# Substitutions at the interface between a nanobody and a betaproteobacterial extensin

The target is a protein from Betaproteobacteria annotated as an extensin, and the sequence studied may represent a single domain of it.

Target sequence: MKYFTLLQTLPEGRIYQTDLTPVVQFQDWLDDFEELLRQSPRFATVCTPMRLDKSPEQRTADRKLYLDWIRAHQPQLDAQCAAMLMVEPDPEIFAELQQQSSKLAVSLNVRYTLARTQDEALQLAAQALKQQFGA

Starting nanobody (VHH) sequence: EVQLVESGGGVVQPGGSLRLSCAASGFRFSIYTMSWVRQAPGKGPEWVSSIFGYSGTILYADSVKGRFTISRDNSKNTLYLQMNSLRPEDTALYYCARDLGYPFWSPLDVSSQGTLVTVSS

This is the structural model for those sequences.
């Protein structure tokens, strides 16, 4: 997988890093995510950074592809993905994203969790894996 | 309350110039990506230009590159569009929009009335 990097292997599952900045064609990232679903029965992801320098038209197209893909893979995500961590160090942006995340969570039933730092994200990912897949 | 108010539109001859402004209030302007969008009579919306809040990166539609300049003044919460070498096909309602630039979240759109630019001889 080009866009997902294994960070840790725990008894409860694996934690992967992902970064959208180098992604030119968003479908390539989705293809890698689909491969992740085939290879890893229990995982969490950590994404940083998330803010991208794309036009509103391109972001709208990418968001539609993402939403359609999420809905098509919802049962696998529910069974395999303990959390999707997003790192945002700016506290004002973090607060705004938390407000929007609540609205998105209602519509998509996907667990997006925000963290201020990479270390916090790893701790939250490990906690989510233990909670969902631990004995 | 989040508000975006455009101004600076008008009637101008081909080859002329106009400067549009978008006054923002009710949010921390500096962290949002700001964009200009235009809608010509009988056409759908067309993206014109963006200036990114996080990176400061500027993008232009091919149709306006070299003629239009987007800028922002974060101390005045104001977005600008300097339009030079105007052509009849630039005739449209121009409006501004904001978001955080995150690919998986909807933009925080604030509808605005826009400002009309008419380029005619």

Residues are numbered sequentially along each chain, without an antibody numbering scheme. The site on the target combines a hydrophobic surface (L20, F26, M50, Y66, M86, L97), a largely polar stretch from R51 to R59, and an acidic patch (D90, E92, E96). The starting nanobody covers the hydrophobic surface with residues 100 to 105 of its third hypervariable loop, while its first loop faces the acidic patch and its second faces the polar stretch.

All structures and outcomes described here come from computation, and none has been measured in the laboratory. Each design is built on and compared with the reference, the best design so far, and its substitutions are kept only if it outperforms that reference.

## L100D/Y102D/P107E

L100D/Y102D/P107E underperforms the starting design in silico by a wide margin. In the reference, binder L100 and Y102 both rest against target L97, and Y102 also hydrogen-bonds to target E88. The new design cannot be placed reliably, so its contacts are unknown. Carboxylates are plausibly ill suited to a hydrophobic surface bordered by acidic residues.

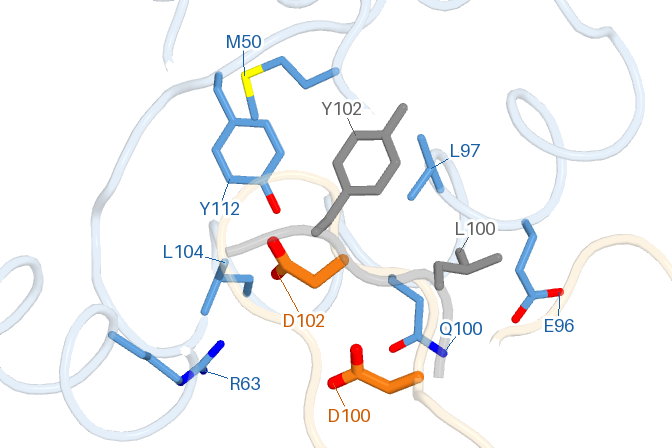
L100D and Y102D near target M50, E96 and L97, with old side chains in gray, new ones in orange and target residues in blue. These views use one predicted model apiece and draw its polar contacts as dashes; only those that persist from model to model count as bonds in the text.

## Y102L

Y102L performs on a par with the reference in silico. Leucine keeps the tyrosine's packing against target M50 and L97 but gives up the contact with R51 and the hydrogen bond to E88. This suggests that the hydrogen bond is dispensable, although a new salt bridge from binder R98 to target E96 may compensate.

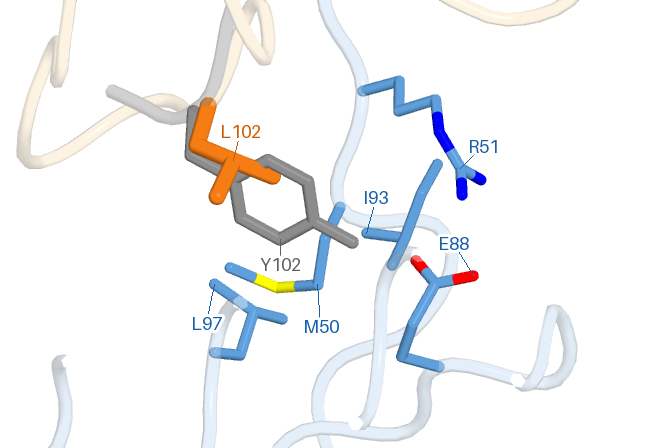
Y102L with target M50, R51, E88, I93 and L97.

## Y32M/T57R/P107T

Predicted binding is essentially unchanged by Y32M/T57R/P107T. Binder M32 lies against target I93, whereas the tyrosine only grazed E96. Binder R57 still touches target D53 but lacks the threonine's hydrogen bond, and binder position 107 makes no lasting contact in either form. Small gains and losses may cancel.

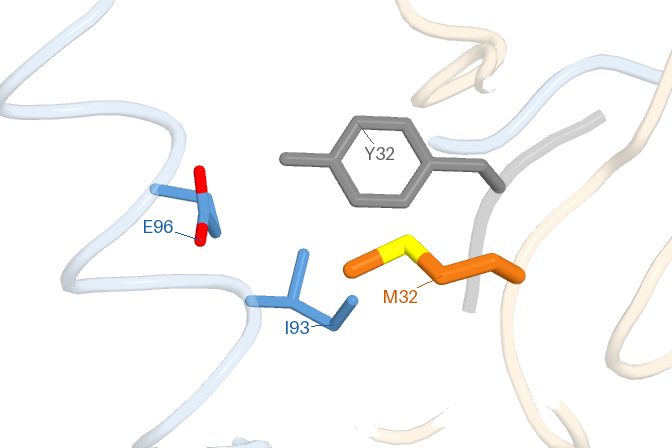
Y32M beside target I93 and E96.

## G101K

G101K is expected to give a weaker binder. The glycine forms a main-chain hydrogen bond with the backbone of target L52, while the lysine design yields no dependable model of the complex. A long cationic side chain may be hard to accommodate near target R51 and R59.

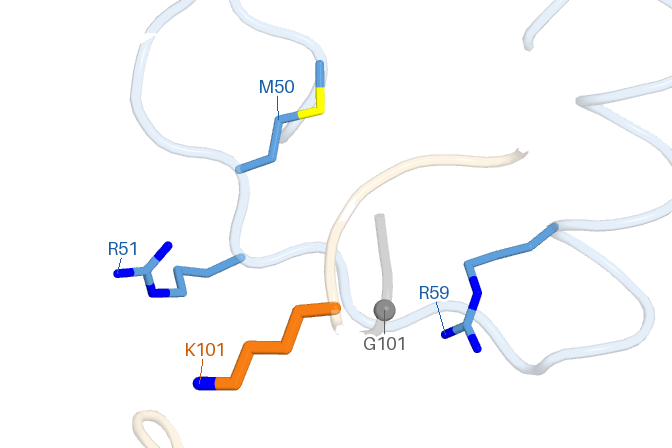
G101K with target M50, R51 and R59.

## G53A

With G53A, the design matches the reference in silico. The glycine has no persistent contact and the added methyl group only brushes target R51, apparently too little to matter.

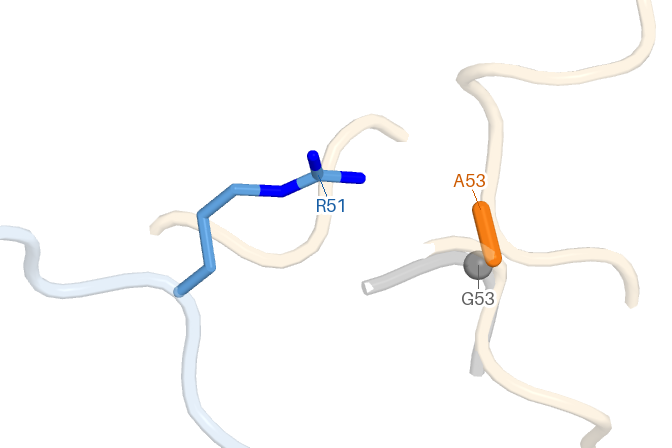
G53A next to target R51.

## L108N

L108N is expected to bind about as well as the reference. The binder's leucine leans on target Q100, whereas asparagine finds no stable partner. Several contacts shift elsewhere without net effect, so this leucine appears to contribute little.

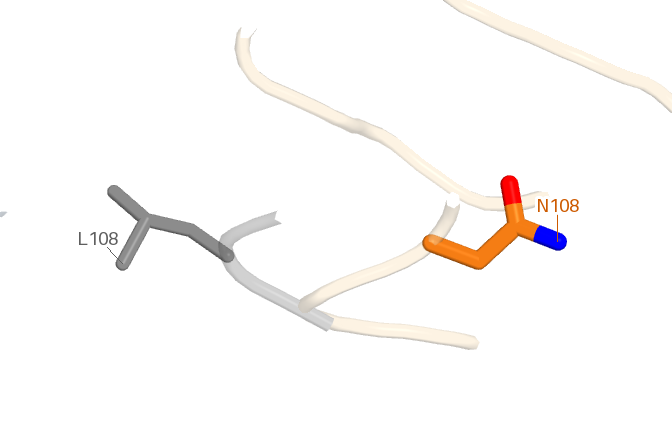
L108N, with the old binder superimposed on the new pose and no target residue near enough to be drawn.

## T33F/S35F/L100Y

The design carrying T33F/S35F/L100Y underperforms in silico. In the reference, binder T33 and S35 have little or no contact with the target, and L100 sits against target E96 and L97. No trustworthy arrangement emerges for the new complex. The aromatic rings may crowd the binding loops, but their effects cannot be separated.

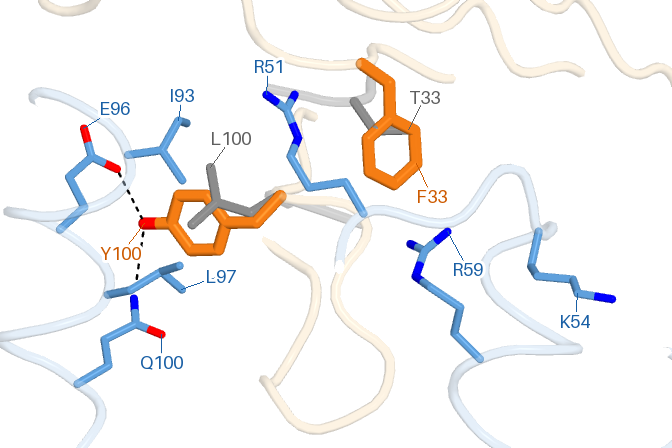
L100Y and T33F amid target R51, K54, R59, E96 and L97.

## P103F/W105L

P103F/W105L outperforms the starting design in silico and becomes the reference. Where proline touched target M50 and L52, binder F103 reaches L20, F26, M50 and Y66, taking over the L20 and F26 contacts from binder F104. Binder L105 retains only target Q100 from the tryptophan's broad footprint, but its backbone hydrogen-bonds to target R59. Better filling of the hydrophobic pocket is a reasonable explanation, although neither substitution is tested alone.

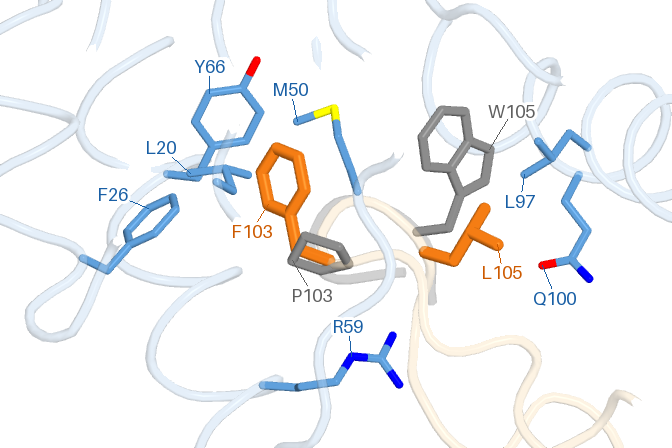
P103F and W105L with target L20, F26, M50, R59, Y66 and Q100.

## Y32K/G101N/Y102H

A much stronger binder is expected from Y32K/G101N/Y102H, which is carried forward as the reference. Binder K32 replaces a marginal contact with salt bridges to target D90 and E92. Binder N101 hydrogen-bonds to the backbone of target L52, as glycine did, and adds packing against R51 and a hydrogen bond to D53. Binder H102 stays against target M50, I93 and L97 but loses the tyrosine's bond to E88. Charge complementarity and added hydrogen bonding may both contribute.

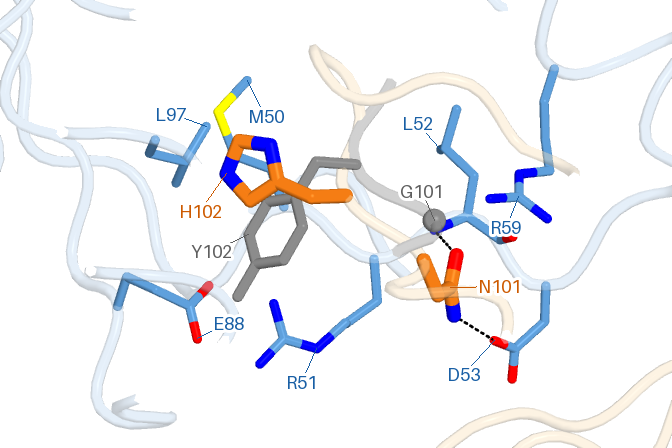
G101N and Y102H with target M50, R51, L52, D53, E88 and L97.

## F103L/L105M

In silico, F103L/L105M falls far below the new reference. Binder L103 remains in the pocket but loses target L20 and L52, along with the main-chain hydrogen bond that F103 now makes to M50. Binder M105 adds a contact with target Q100 and a backbone hydrogen bond to R63, while binder N101 loses its bond to target D53. An underfilled pocket is a likely cause, though the methionine may share responsibility.

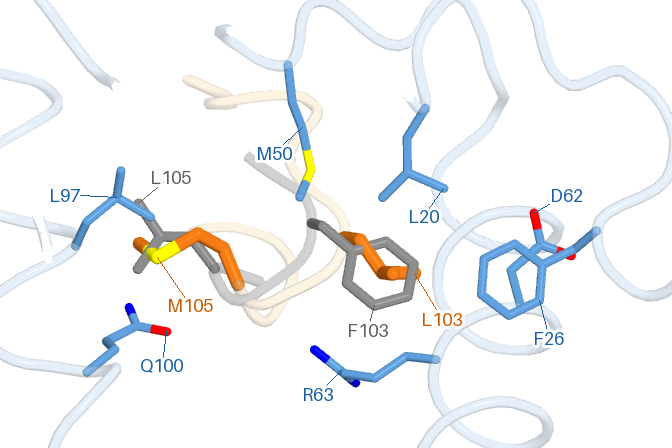
F103L and L105M with target L20, F26, M50, R63 and Q100.

## G26D/S55T/F103M

G26D/S55T/F103M leaves predicted binding about where it was, and the reference stands. Binder D26 has no regular partner, and T55 preserves the serine's hydrogen bond to target D53. Binder M103 loses target L20 and D62 but, unlike leucine, keeps L52 and the main-chain bond to M50. A long, flexible hydrophobic side chain thus seems able to stand in for the ring.

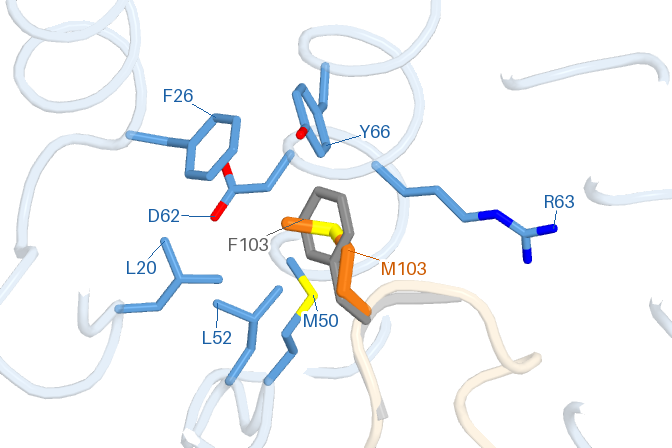
F103M among target L20, F26, M50, L52, R63 and Y66.

## P107D

P107D neither outperforms nor underperforms the reference in silico. Aspartate keeps the proline's contact with target P56 and adds a salt bridge to R59. The ion pair may only repay the cost of removing water from the charges and losing the proline's rigidity.

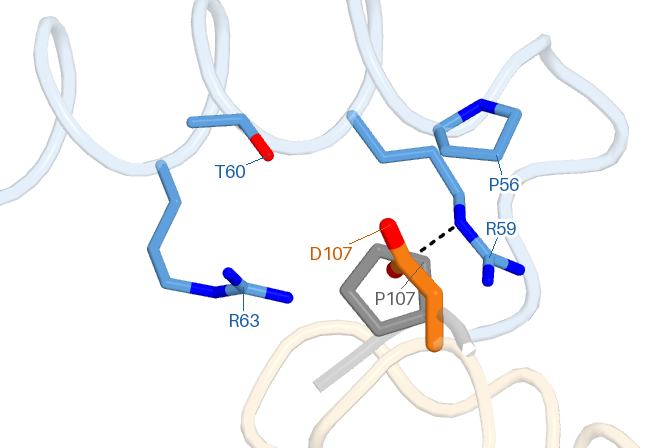
P107D beside target P56, R59, T60 and R63.

## F103L/F104D

F103L/F104D is expected to be a far weaker binder. Leucine at binder position 103 again loses target L20, L52 and the main-chain bond to M50. Binder F104 lies against target M50, Y66, M86, L104 and Y112, of which aspartate keeps only L104, while gaining a backbone hydrogen bond to R63. A charge on this nonpolar surface probably compounds the poorer fit of the leucine.

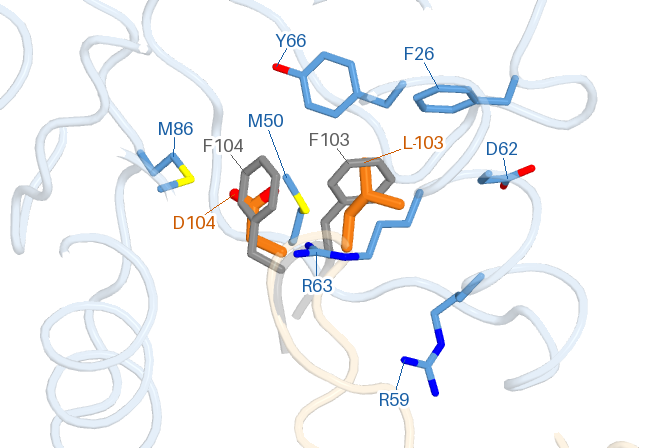
F103L and F104D with target F26, M50, R63, Y66 and M86.

## N101G/P107D

The pair N101G/P107D underperforms severely in silico. Glycine only skims target R51 and L52, and the asparagine's hydrogen bonds to L52 and D53 disappear. Salt bridges from binder D107 to target R59 and R63 do not make up the difference. Because P107D alone is neutral, the decline most likely reflects the loss of N101.

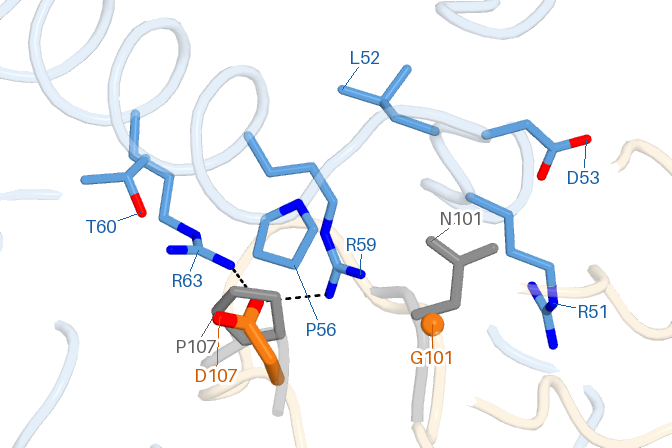
N101G and P107D with target R51, L52, D53, P56, R59 and R63.

## N101D/F103I/P107T

Much weaker binding is predicted for N101D/F103I/P107T. Binder D101 places a negative charge close to target D53, where asparagine offered a hydrogen bond. Binder I103 holds target L20, F26 and L52 but loses M50, D62, R63 and Y66, and binder T107 leaves target P56. Repulsion and the poor fit of a β-branched side chain could each play a part.

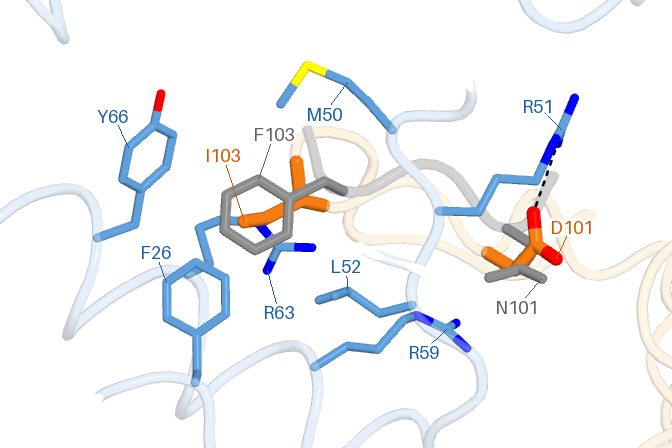
N101D and F103I with target F26, M50, R51, L52 and Y66.

## I31T

I31T outperforms the reference in silico and takes its place. Isoleucine scarcely reaches target D90, whereas threonine hydrogen-bonds to it. Elsewhere, binder R28 gains a backbone hydrogen bond to target E92 and binder N101 a hydrogen bond to target R59, although binder R98 loses its salt bridge to E92. A small hydroxyl-bearing side chain appears to suit the acidic patch better than a nonpolar one.

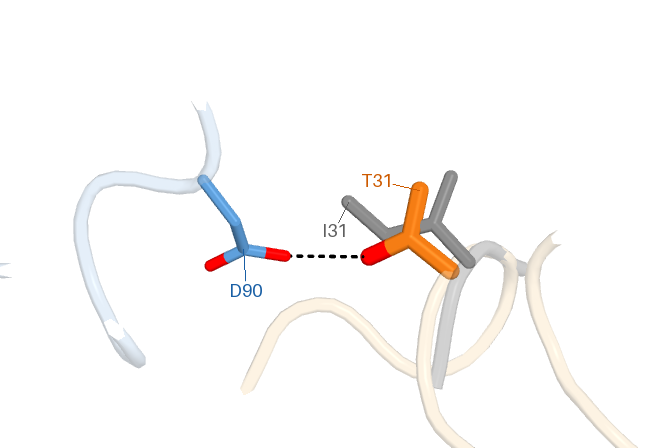
I31T next to target D90.

## Y54E/H102F

With Y54E/H102F, the design greatly underperforms in silico and is not retained. Binder E54 forms a salt bridge with target R51 but forfeits the tyrosine's packing and hydrogen bond at D90. Binder F102 exchanges target I93 for M86, and binder N101 loses its bond to target D53. An added acid near D90, a loop displaced by the larger ring, or both may be responsible.

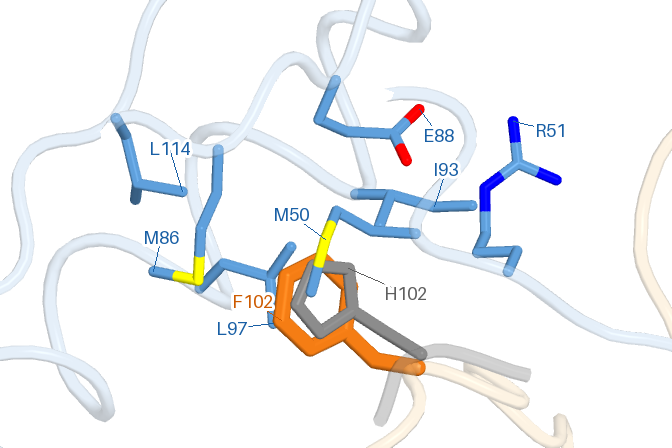
H102F with target M50, M86, E88, I93 and L97.

## The design carrying I31T/Y32K/G101N/Y102H/P103F/W105L

The best design overall combines I31T/Y32K/G101N/Y102H/P103F/W105L. Its interface is modelled with confidence, and it is expected to be a much stronger binder than the starting nanobody.

Final sequence: EVQLVESGGGVVQPGGSLRLSCAASGFRFSTKTMSWVRQAPGKGPEWVSSIFGYSGTILYADSVKGRFTISRDNSKNTLYLQMNSLRPEDTALYYCARDLNHFFLSPLDVSSQGTLVTVSS

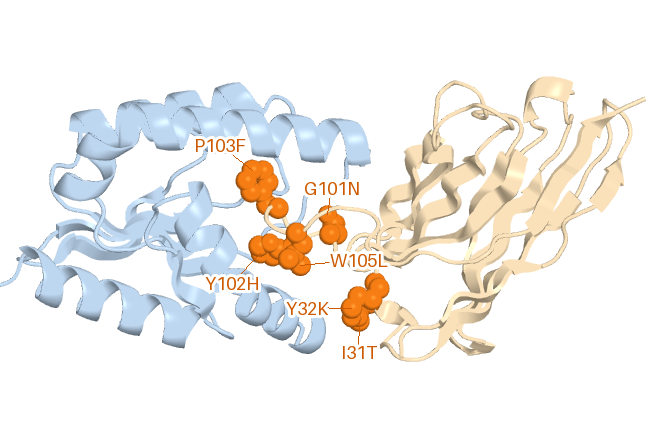
The whole final complex, with the target in pale blue, the binder in pale orange and side chains that differ from the start as orange spheres.

The predictions favor a hydrophobic center at binder positions 103 and 104. Phenylalanine at 103 fills the pocket formed by target L20, F26, M50, L52 and Y66, and methionine appears tolerated. Binder F104 covers the adjoining surface around target M86 and Y112. At binder position 101, the preferred residue is asparagine, whose neutral amide can hydrogen-bond to target L52, D53 and R59.

Toward target D90 and E92, the models favor a small hydrogen-bond donor at binder position 31 and probably a cation at 32, although K32 is never tested alone. Binder L100, H102 and L105 provide moderately sized packing against the target helix bearing I93, E96 and L97. Binder positions 53, 107 and 108 are insensitive to the single substitutions tried.

The predictions argue against lysine at binder position 101 or a return to glycine there. Less certainly, since these changes come in combinations, they disfavor acids at 54, 100, 101, 102 and 104, leucine or isoleucine in place of F103, phenylalanine at 102, and aromatic rings at 33, 35 and 100. An extra salt bridge is not in itself a predicted gain, and the favored designs keep the hydrophobic pocket filled and the hydrogen bonds to target L52 and D53 intact.